# Antibody Fv replacements against an RCK C-terminal domain-containing protein

Target, an RCK C-terminal domain-containing protein from Actinomycetes: MKSGRRIGVVAHRDGDIDLIVSKLEDPDACAAQVALTTDEAAVLANLLGAPQLVSRLNDDHRDMPGITTRQLPISDDSPYSGRTLGETQMRTRTKVSIVAVMRAGQLSPSPGPDFTFTAGDLLVVVGTPDGLDAAAKILTHG

Starting Fv, numbered sequentially along each chain: VH: QVQLQQSGAELMKPGASVKISCKATGYDVADYEMAWVKQRPGHGLEWIGEIVAEFDLINYNEKFKGKATFTADTSSNTAYMQLSSLTSEDSAVYYCARGGDYDSGFEYWGQGTTLTVSS VL: DIQMTQTTSSLSASLGDRVTISCRASQDIIKNLNWYQQKPDGTVKLLIYYASYLLSGVPSRFSGSGSGTDYSLTISNLEQEDIATYFCQQHFSLSDTFGGGTKLEIK

Co-folded model of the target and the binder:
């Protein structure tokens, strides 16, 4: 760590993870320990990875006025959890493009219409701000 | 079943305006993209733009800004395209088209409306 | 705007032939490519979406392939009803654009 802190990860046999952070003044001393379920660890991996991708995509689109990139989650309550990308009708209803899906820190680029979503997926979407707002409503409410 | 029925052929003079209708049956016209496509003889299909009324999304091909205007009337379940300041270059067949149920491109098409602009 | 180029504007083939129609995008469209058939009477039908997915009800002799900037439509075992003009269309950007079309005639 550039700050002088140490971060440790302990993976248990059941898939649970402990995240351990050292004290700044003493790297061998534990400042925090956070137990994560497998599902919580997957969400954290997406949150750490997706902003870097979104930043790069926004830099690539700097010369394309009216187009931006956003990350949109598939929540547990989403009507599209367990359903395919094509079933969202995202292009037909909003003209946004789903260019990648992050799942447990793993990137699935250029997903096709038969790609099946699961809760915790983080969609990387490109479109106009109004289209992206509409996309967010669809993913939440149907 | 989803069907798109367009208004009939139009014969217009230069400088006039025309409004082409596209009546949807089998779904709510406000809920889905309605695109408009131009086809001149000897020229391919040309996307004019689209409307998604539910979200107030209207996009025009830059070439047609100021020429075409899209509206939708949910009470009659009908989409409209108005073309203004007609010239002979506007003589074409015009289609309405709806996006598909699985994000499958323009799956449903109207029968086409022939516009003739003659001096 | 993304330009779509179909370099072959007209094509003649015999019944039963295998025909391939090409389409090139001016940039990578990530398989967001559709194929349409327009019959001589003006009727337009979607055949293929996302480069290779066959729309329900379309005969299996039609197939699509490609990635990046280069895409193709293949018709195997050409039949009389396949007389039409075939258009590719990118569905990647907000400005959907069509190729210039390839007119298919049977000798």
């Amino acid at each position: 760590m550039k700050s002088g802190r140490r971060i440790g990860v302990v993976a248990h046999r059941d898939g649970d993870i402990d995240l351990i952070v050292s004290k700044l003044e003493d790297p061998d001393a534990c400042a925090a320990q956070v137990a994560l379920t497998t599902d919580e660890a997957a969400v954290l991996a997406n949150l750490l990875g997706a902003p870097q991708l979104v930043s790069r995509l926004n830099d690539d689109h700097r010369d394309m006025p009216g187009i931006t990139t956003r990350q949109l989650p598939i929540s547990d309550d989403s009507p599209y959890s367990g359903r395919t990308l094509g079933e969202t009708q995202m292009r037909t209803r909003t003209k946004v493009s789903i260019v990648a899906v992050m799942r447990a820190g793993q990137l699935s680029p250029s997903p096709g219409p038969d790609f099946t979503f699961t809760a915790g997926d983080l969609l990387v979407v490109v479109g106009t701000p109004d289209g992206l707002d509409a996309a967010a409503k669809i993913l939440t409410h149907g | 079943q989803v069907q798109l029925q367009q208004s009939g052929a139009e014969l217009m003079k230069p400088g006039a305006s025309v409004k082409i209708s596209c009546k949807a049956t089998g779904y709510d016209v406000a809920d889905y993209e309605m695109a408009w496509v131009k086809q001149r003889p000897g020229h391919g299909l040309e996307w004019i733009g689209e409307i998604v009324a539910e979200f107030d999304l209207i996009n025009y091909n830059e070439k047609f800004k100021g020429k075409a205007t899209f509206t939708a009337d949910t009470s009659s379940n009908t989409a409209y395209m108005q073309l203004s300041s007609l010239t002979s270059e506007d003589s074409a067949v015009y289609y309405c088209a709806r996006g598909g149920d699985y994000d499958s491109g323009f799956e449903y098409w109207g029968q086409g409306t022939t516009l003739t602009v003659s001096s | 705007d993304i330009q779509m180029t179909q370099t072959t504007s007209s094509l003649s083939a015999s019944l039963g032939d295998r025909v391939t129609i090409s389409c090139r995008a001016s940039q990578d469209i990530i398989k967001n490519l559709n194929w349409y058939q327009q019959k001589p009477d003006g009727t337009v039908k979607l055949l293929i979406y996302y480069a290779s997915y066959l729309l329900s009800g379309v005969p299996s002799r039609f197939s699509g392939s490609g990635s990046g900037t280069d895409y193709s439509l293949t018709i195997s075992n050409l039949e009389q009803e396949d007389i039409a003009t075939y258009f590719c269309q990118q569905h990647f950007s907000l400005s959907d654009t069509f190729g210039g079309g390839t007119k298919l005639e049977i000798k």

All structures and effects on binding were computed, and none was tested experimentally.

## Contacts with target Gln89, Thr92 and the Pro113 loop

As a result of tryptophan in place of heavy Tyr32, predicted affinity fell below that of the starting design, the first baseline. The tyrosine had hydrogen-bonded to target Gln89 and rested against Gln89 and Thr92. The mutant could not be placed reliably on the target, perhaps because the indole was bulkier and lacked a hydroxyl.

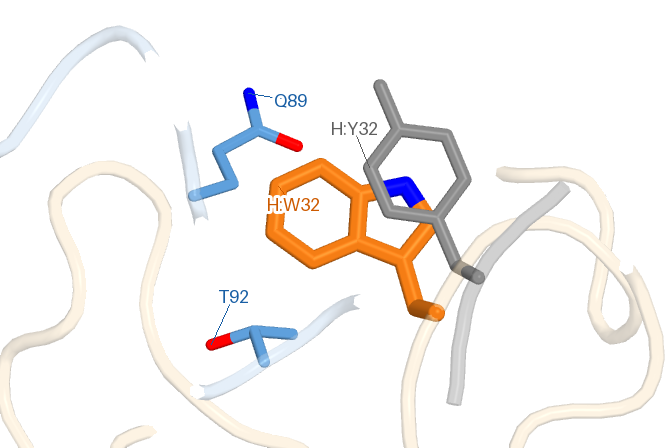
Tryptophan (orange) in place of heavy Tyr32 (gray), with target Gln89 and Thr92 (blue). These views use one predicted model apiece and draw its polar contacts as dashes; the text follows the consensus of the predictions, so the two can differ.

Leucine in place of heavy Gly100 was expected to lower affinity. The glycine backbone had hydrogen-bonded to target Thr92, and the mutant's binding geometry was uncertain. So close an approach may have left no room for a branched side chain.

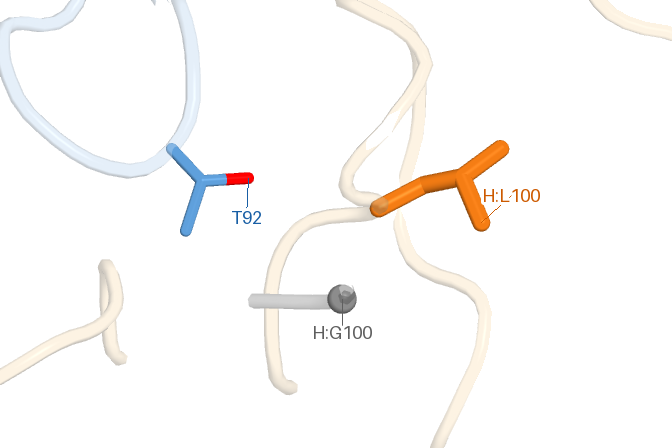
Leucine in place of heavy Gly100, with target Thr92.

For the mutant with aspartate in place of light Tyr50 and histidine in place of light Tyr53, the interface was predicted to bind worse. The tyrosines had covered target Pro111 through Asp114, hydrogen-bonding to the Ser110 backbone and to Asp114. No dependable pose emerged, but smaller, more polar residues plausibly covered this proline-rich loop less well.

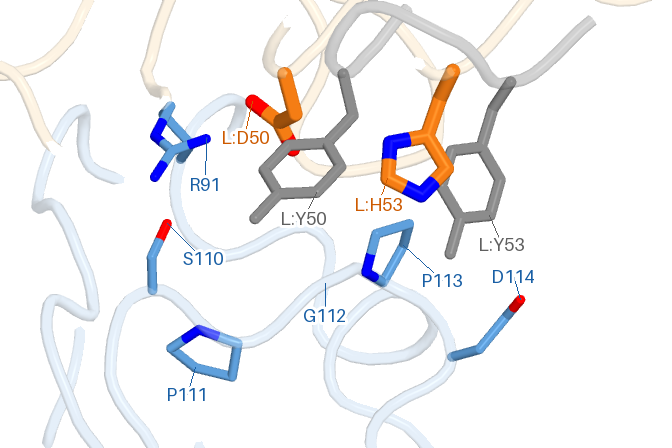
Aspartate in place of light Tyr50 and histidine in place of light Tyr53, with target Arg91 and Ser110 through Asp114.

## The basic stretch from target Arg91 to Lys95

With histidine in place of heavy Asn59 and aspartate in place of light His91, predicted affinity increased, and the mutant became the baseline. Heavy His59 lay against target Lys95, which the asparagine had only grazed. Light Asp91 kept the packing and backbone hydrogen bond with target Arg91, and light Asn32 gained a hydrogen bond to that arginine. However, light Asp96 lost its salt bridge to Arg91, and heavy Asp103 lost contact with target Met90. Either the added ring or the new negative charge could have helped.

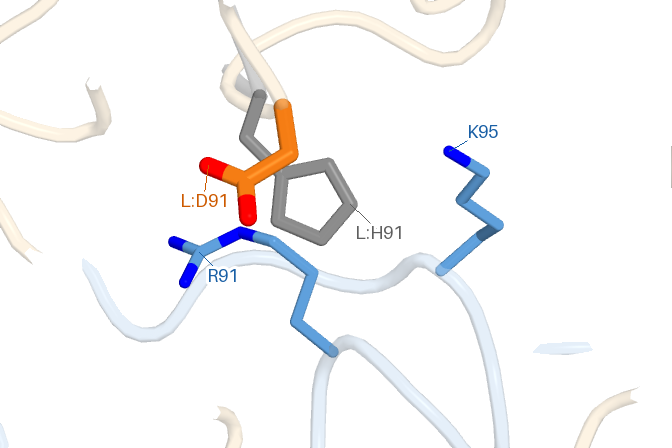
Aspartate in place of light His91, with target Arg91 and Lys95.

Lysine in place of heavy Asp103, with serine in place of light Leu94, was expected to weaken binding. The aspartate had hydrogen-bonded to the backbone of target Met90, Arg91 and Thr92, and the leucine had touched target Ile67 and Thr128. The mutant's placement was unresolved. Lysine could not accept hydrogen bonds as a carboxylate did, and serine offered little nonpolar surface, so either may have been responsible.

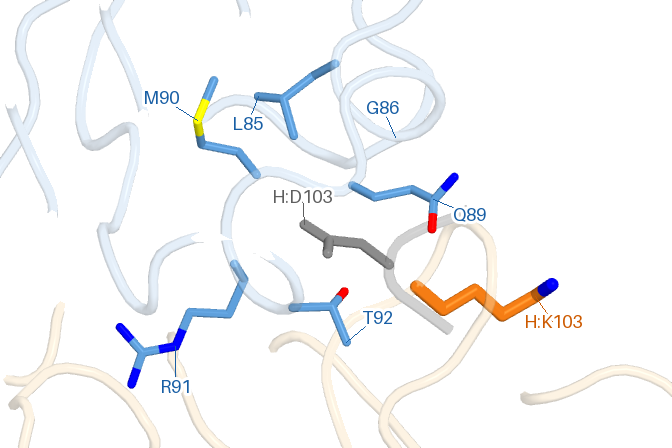
Lysine in place of heavy Asp103, with target Leu85, Gly86 and Gln89 through Thr92.

For the mutant with glycine in place of heavy Phe55 and asparagine in place of heavy Asp103, modeled binding was far worse, and no credible pose was found. Glycine removed a ring that had rested on target Arg93, Ala134 and Ile138. Asparagine kept the aspartate's shape but not its charge, probably making it a weaker partner for the backbone around target Arg91.

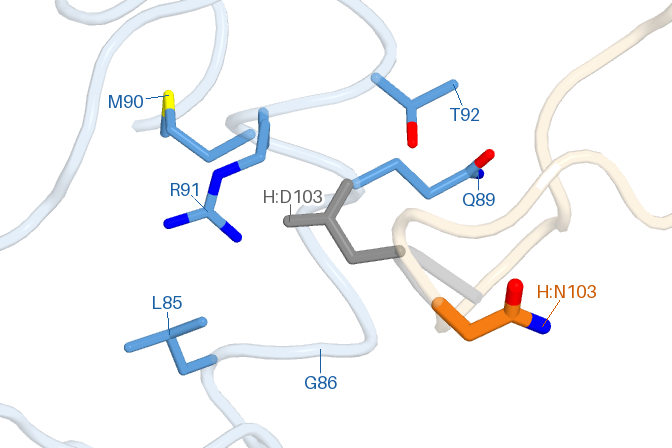
Asparagine in place of heavy Asp103, overlaid on the baseline pose, with target Leu85, Gly86 and Gln89 through Thr92.

As a result of tryptophan in place of both heavy Glu54 and light Tyr49, predicted affinity dropped sharply. The glutamate had formed a salt bridge with target Arg93, and the framework tyrosine had touched target Pro113. With the pose in doubt, the lost charge pair and crowding at the proline were both possible causes.

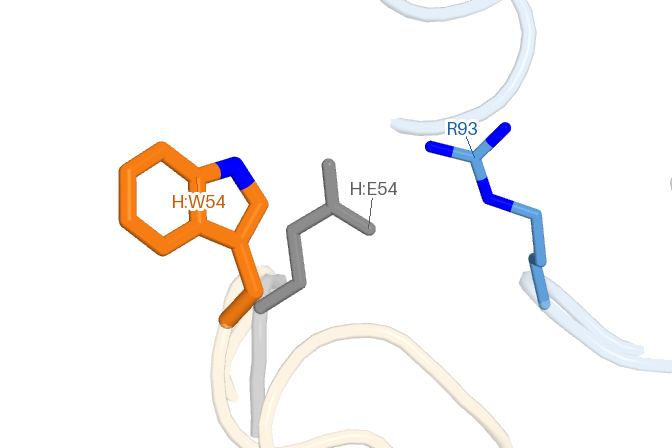
Tryptophan in place of heavy Glu54, with target Arg93.

Glutamine in place of heavy Glu50 was expected to raise affinity, and it entered the baseline. The residue gave up its salt bridge to target Lys95 but stayed against the lysine and gained a hydrogen bond to the target Thr92 backbone. Backbone hydrogen bonds also appeared between heavy Asp103 and target Gly86, and between light Phe92 and target Arg91. The amide probably suited this site because it could donate a hydrogen bond and cost less to bury than a charge.

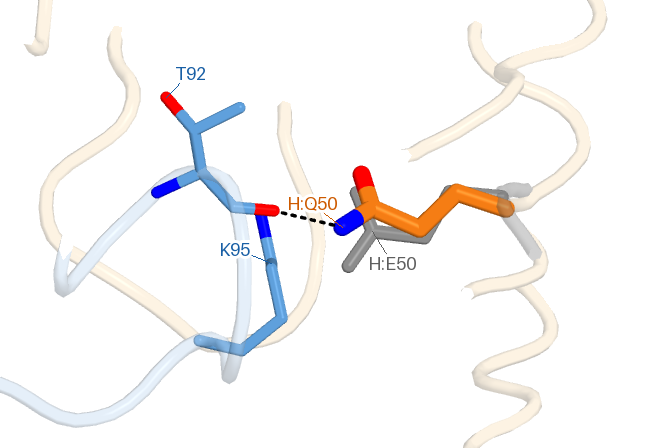
Glutamine in place of heavy Glu50, with target Thr92 and Lys95.

For the mutant with isoleucine in place of heavy Leu57 and asparagine in place of light Ser93, the interface was predicted to bind worse. Isoleucine, which branches nearer the backbone, kept the leucine's contact with target Thr94 but missed Asp130 and Gly131. Light Asn93 touched target Met64, whereas the serine had brushed Lys95. Heavy Tyr32 and Glu33 gained hydrogen bonds, but heavy Gln50 lost its bond to target Thr92, and heavy Trp47 and Phe55 lost packing on target Lys95 and Lys137, respectively. These losses apparently outweighed the gains.

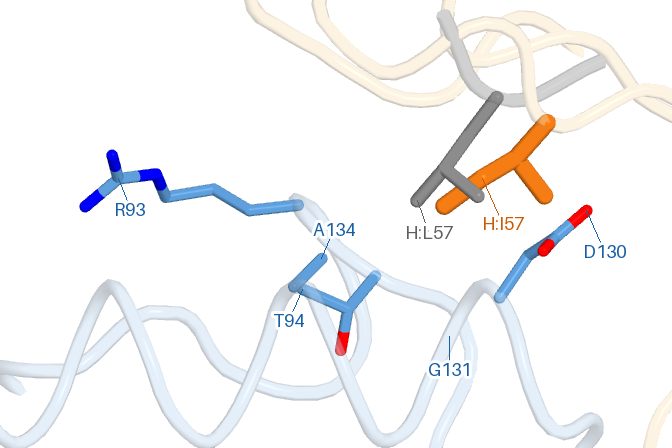
Isoleucine in place of heavy Leu57, with target Arg93, Thr94, Asp130, Gly131 and Ala134.

## CDR-H3 and its neighbors along target Gly86 to Thr92

With glutamine in place of heavy Glu33, arginine in place of heavy Tyr102 and histidine in place of light Phe92, predicted affinity increased, and all three were carried forward. Heavy Arg102 kept the tyrosine's hydrogen bond to target Thr84 and traded contacts with Gly86 and Pro113 for a salt bridge to Glu87. Heavy Gln33 still touched target Thr92, light His92 kept the backbone bond to target Arg91, and light Asn32 gained packing on that arginine. The new charge pair was a plausible contributor, although it was never tested alone.

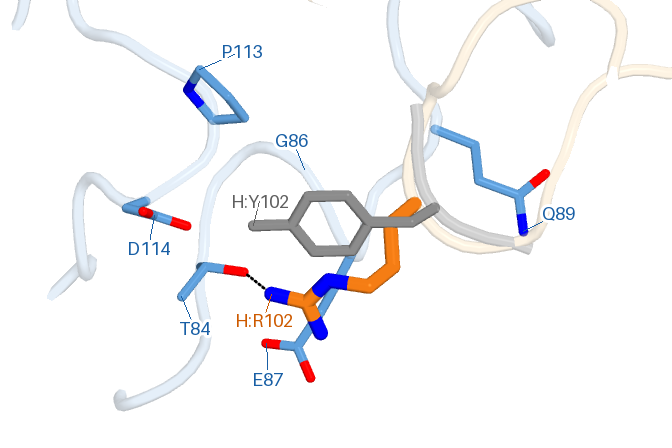
Arginine in place of heavy Tyr102, with target Thr84, Gly86, Glu87, Gln89, Pro113 and Asp114.

Histidine in place of heavy Gln33, with tyrosine in place of heavy Asp101, was expected to lower affinity greatly. The histidine added a hydrogen bond to the target Thr92 backbone, but the tyrosine lost the aspartate's backbone bond to target Gln89 and only skimmed the surface. Light Ile30 and Tyr50 gained contacts with target Ser110, while heavy Phe55 left target Lys137 and light His92 lost its bond to target Arg91. These mixed changes did not explain so large a decline.

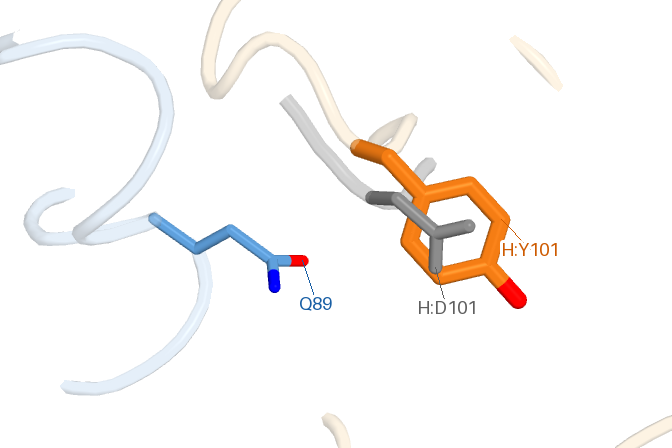
Tyrosine in place of heavy Asp101, with target Gln89.

For the mutant with serine in place of heavy Gly99 and leucine in place of heavy Asp103, computed binding was worse. Serine made closer contact with target Thr92, but leucine lost the aspartate's hydrogen bonds to target Arg91 and Thr92 and made only a glancing contact with Gly86. Heavy Leu57 and light Asn32 also lost packing. Like the earlier lysine and asparagine mutants, this suggested a need for a carboxylate at heavy position 103, though each carried a second replacement.

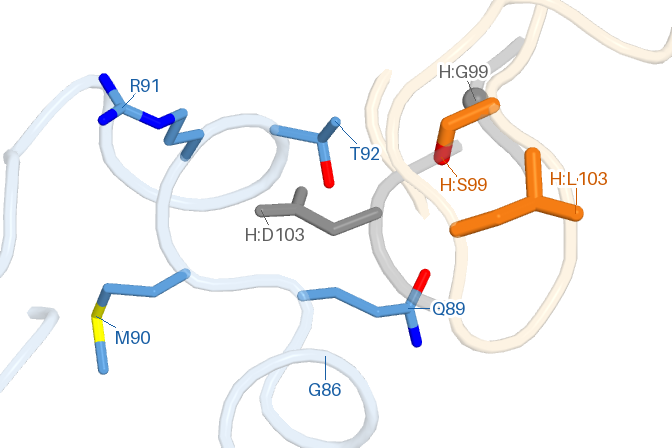
Leucine in place of heavy Asp103 and serine in place of heavy Gly99, with target Gly86 and Gln89 through Thr92.

As a result of aspartate in place of heavy Gly105 and methionine in place of heavy Phe106, predicted affinity rose, giving a new baseline. Neither original residue had consistently touched the target. The aspartate now reached target Thr92, while the methionine could presumably act only indirectly. Light Asp91 and Leu94 gained packing on target Arg91 and Lys95, respectively, and light Asn32 lost its packing on Arg91. Negative charge may have suited this basic stretch, although heavy Asp105 formed no salt bridge with it.

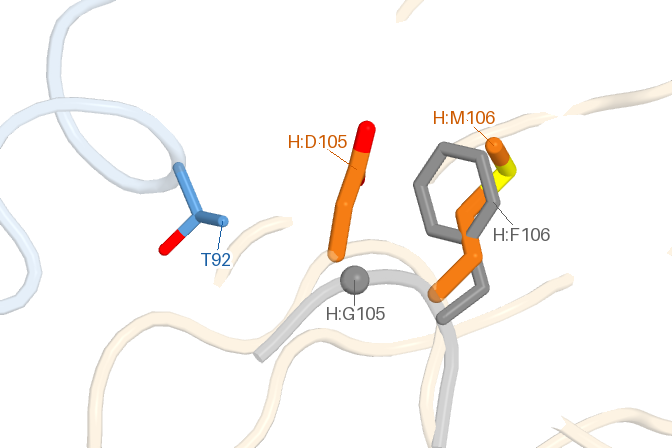
Aspartate in place of heavy Gly105 and methionine in place of heavy Phe106, with target Thr92.

## The heavy-chain loops at target Arg93

Tryptophan in place of both heavy Glu54 and heavy Phe55 was expected to lower affinity. Heavy Trp54 lost the salt bridge to target Arg93 and found no stable contact. Heavy Trp55 still covered target Ala134, Lys137 and Ile138 but no longer touched Arg93. Heavy Asp103 gained a backbone bond, while light His92 and Leu94 lost contacts. Both mutants containing heavy Trp54 had thus fared worse, consistent with the arginine favoring an acidic partner.

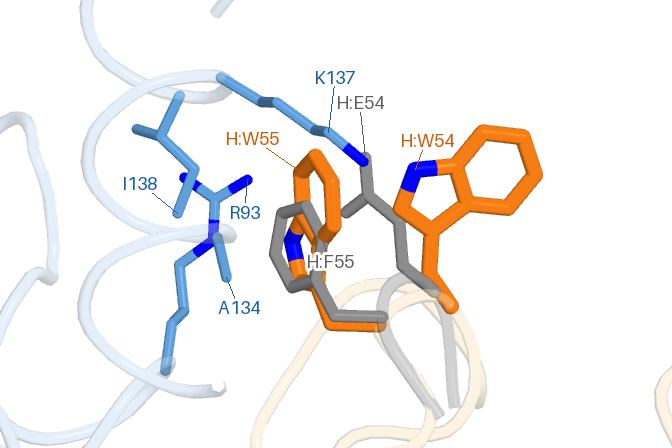
Tryptophan in place of both heavy Glu54 and heavy Phe55, with target Arg93, Ala134, Lys137 and Ile138.

For the mutant with serine in place of heavy Asp31 and threonine in place of heavy Val52, the interface was predicted to bind about as well, and the baseline was retained. Serine bonded through its backbone to target Arg93, which the aspartate had hardly reached. Threonine kept the valine's packing and added a hydrogen bond to the Arg93 backbone. Heavy Asp103 gained packing on target Thr92, but heavy Phe55 lost contact with Arg93. The new bonds may merely have replaced bonds to water.

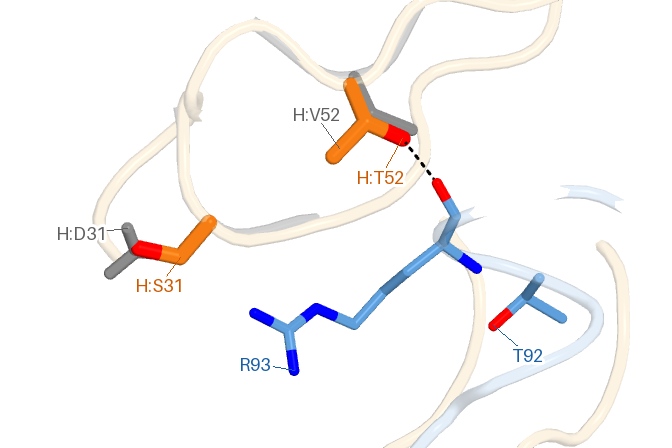
Threonine in place of heavy Val52 and serine in place of heavy Asp31, with target Thr92 and Arg93.

## The complete interface

The best design carried heavy Gln33, Gln50, His59, Arg102, Asp105 and Met106 with light Asp91 and His92. Its interface was modeled with confidence, and it was predicted to bind far better than the starting Fv.

Final design: VH: QVQLQQSGAELMKPGASVKISCKATGYDVADYQMAWVKQRPGHGLEWIGQIVAEFDLIHYNEKFKGKATFTADTSSNTAYMQLSSLTSEDSAVYYCARGGDRDSDMEYWGQGTTLTVSS VL: DIQMTQTTSSLSASLGDRVTISCRASQDIIKNLNWYQQKPDGTVKLLIYYASYLLSGVPSRFSGSGSGTDYSLTISNLEQEDIATYFCQQDHSLSDTFGGGTKLEIK

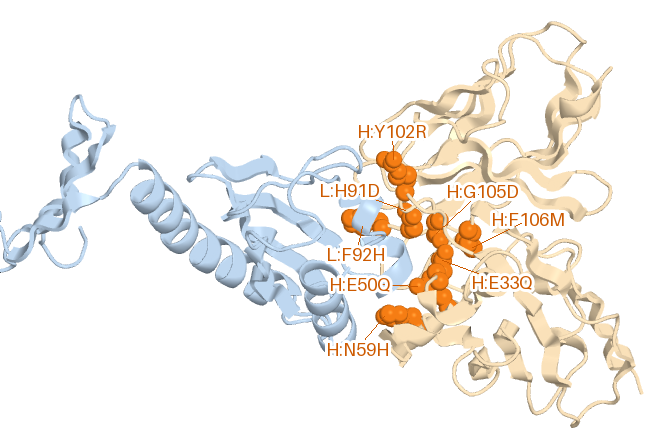
The final complex, with the target in pale blue, the binder in pale orange and side chains differing from the start as orange spheres.

The predictions favored a polar center built around target Gln89 through Lys95. There, they preferred a carboxylate at heavy 103 and a neutral amide at heavy 50 to bond with the target backbone, and they retained tyrosine at heavy 32 and glycine at heavy 100. Favored designs also matched charges: heavy Glu54 with target Arg93, light Asp96 with target Lys95, heavy Arg102 with target Glu87, and light Asp91 beside target Arg91. At the edges, they placed heavy Phe55 on the target's Ala134–Ile138 helix, heavy Leu57 on target Thr94 and Gly131, light Leu94 on target Ile67, and light Tyr50 and Tyr53 on the target's Pro113 loop.

The predictions argued against added bulk at heavy 32 and 100. They also disfavored removing the acids at heavy 54, 101 and 103 or trimming the nonpolar edge contacts, although that evidence came from combined replacements. Neither a salt bridge nor an extra hydrogen bond guaranteed better predicted binding.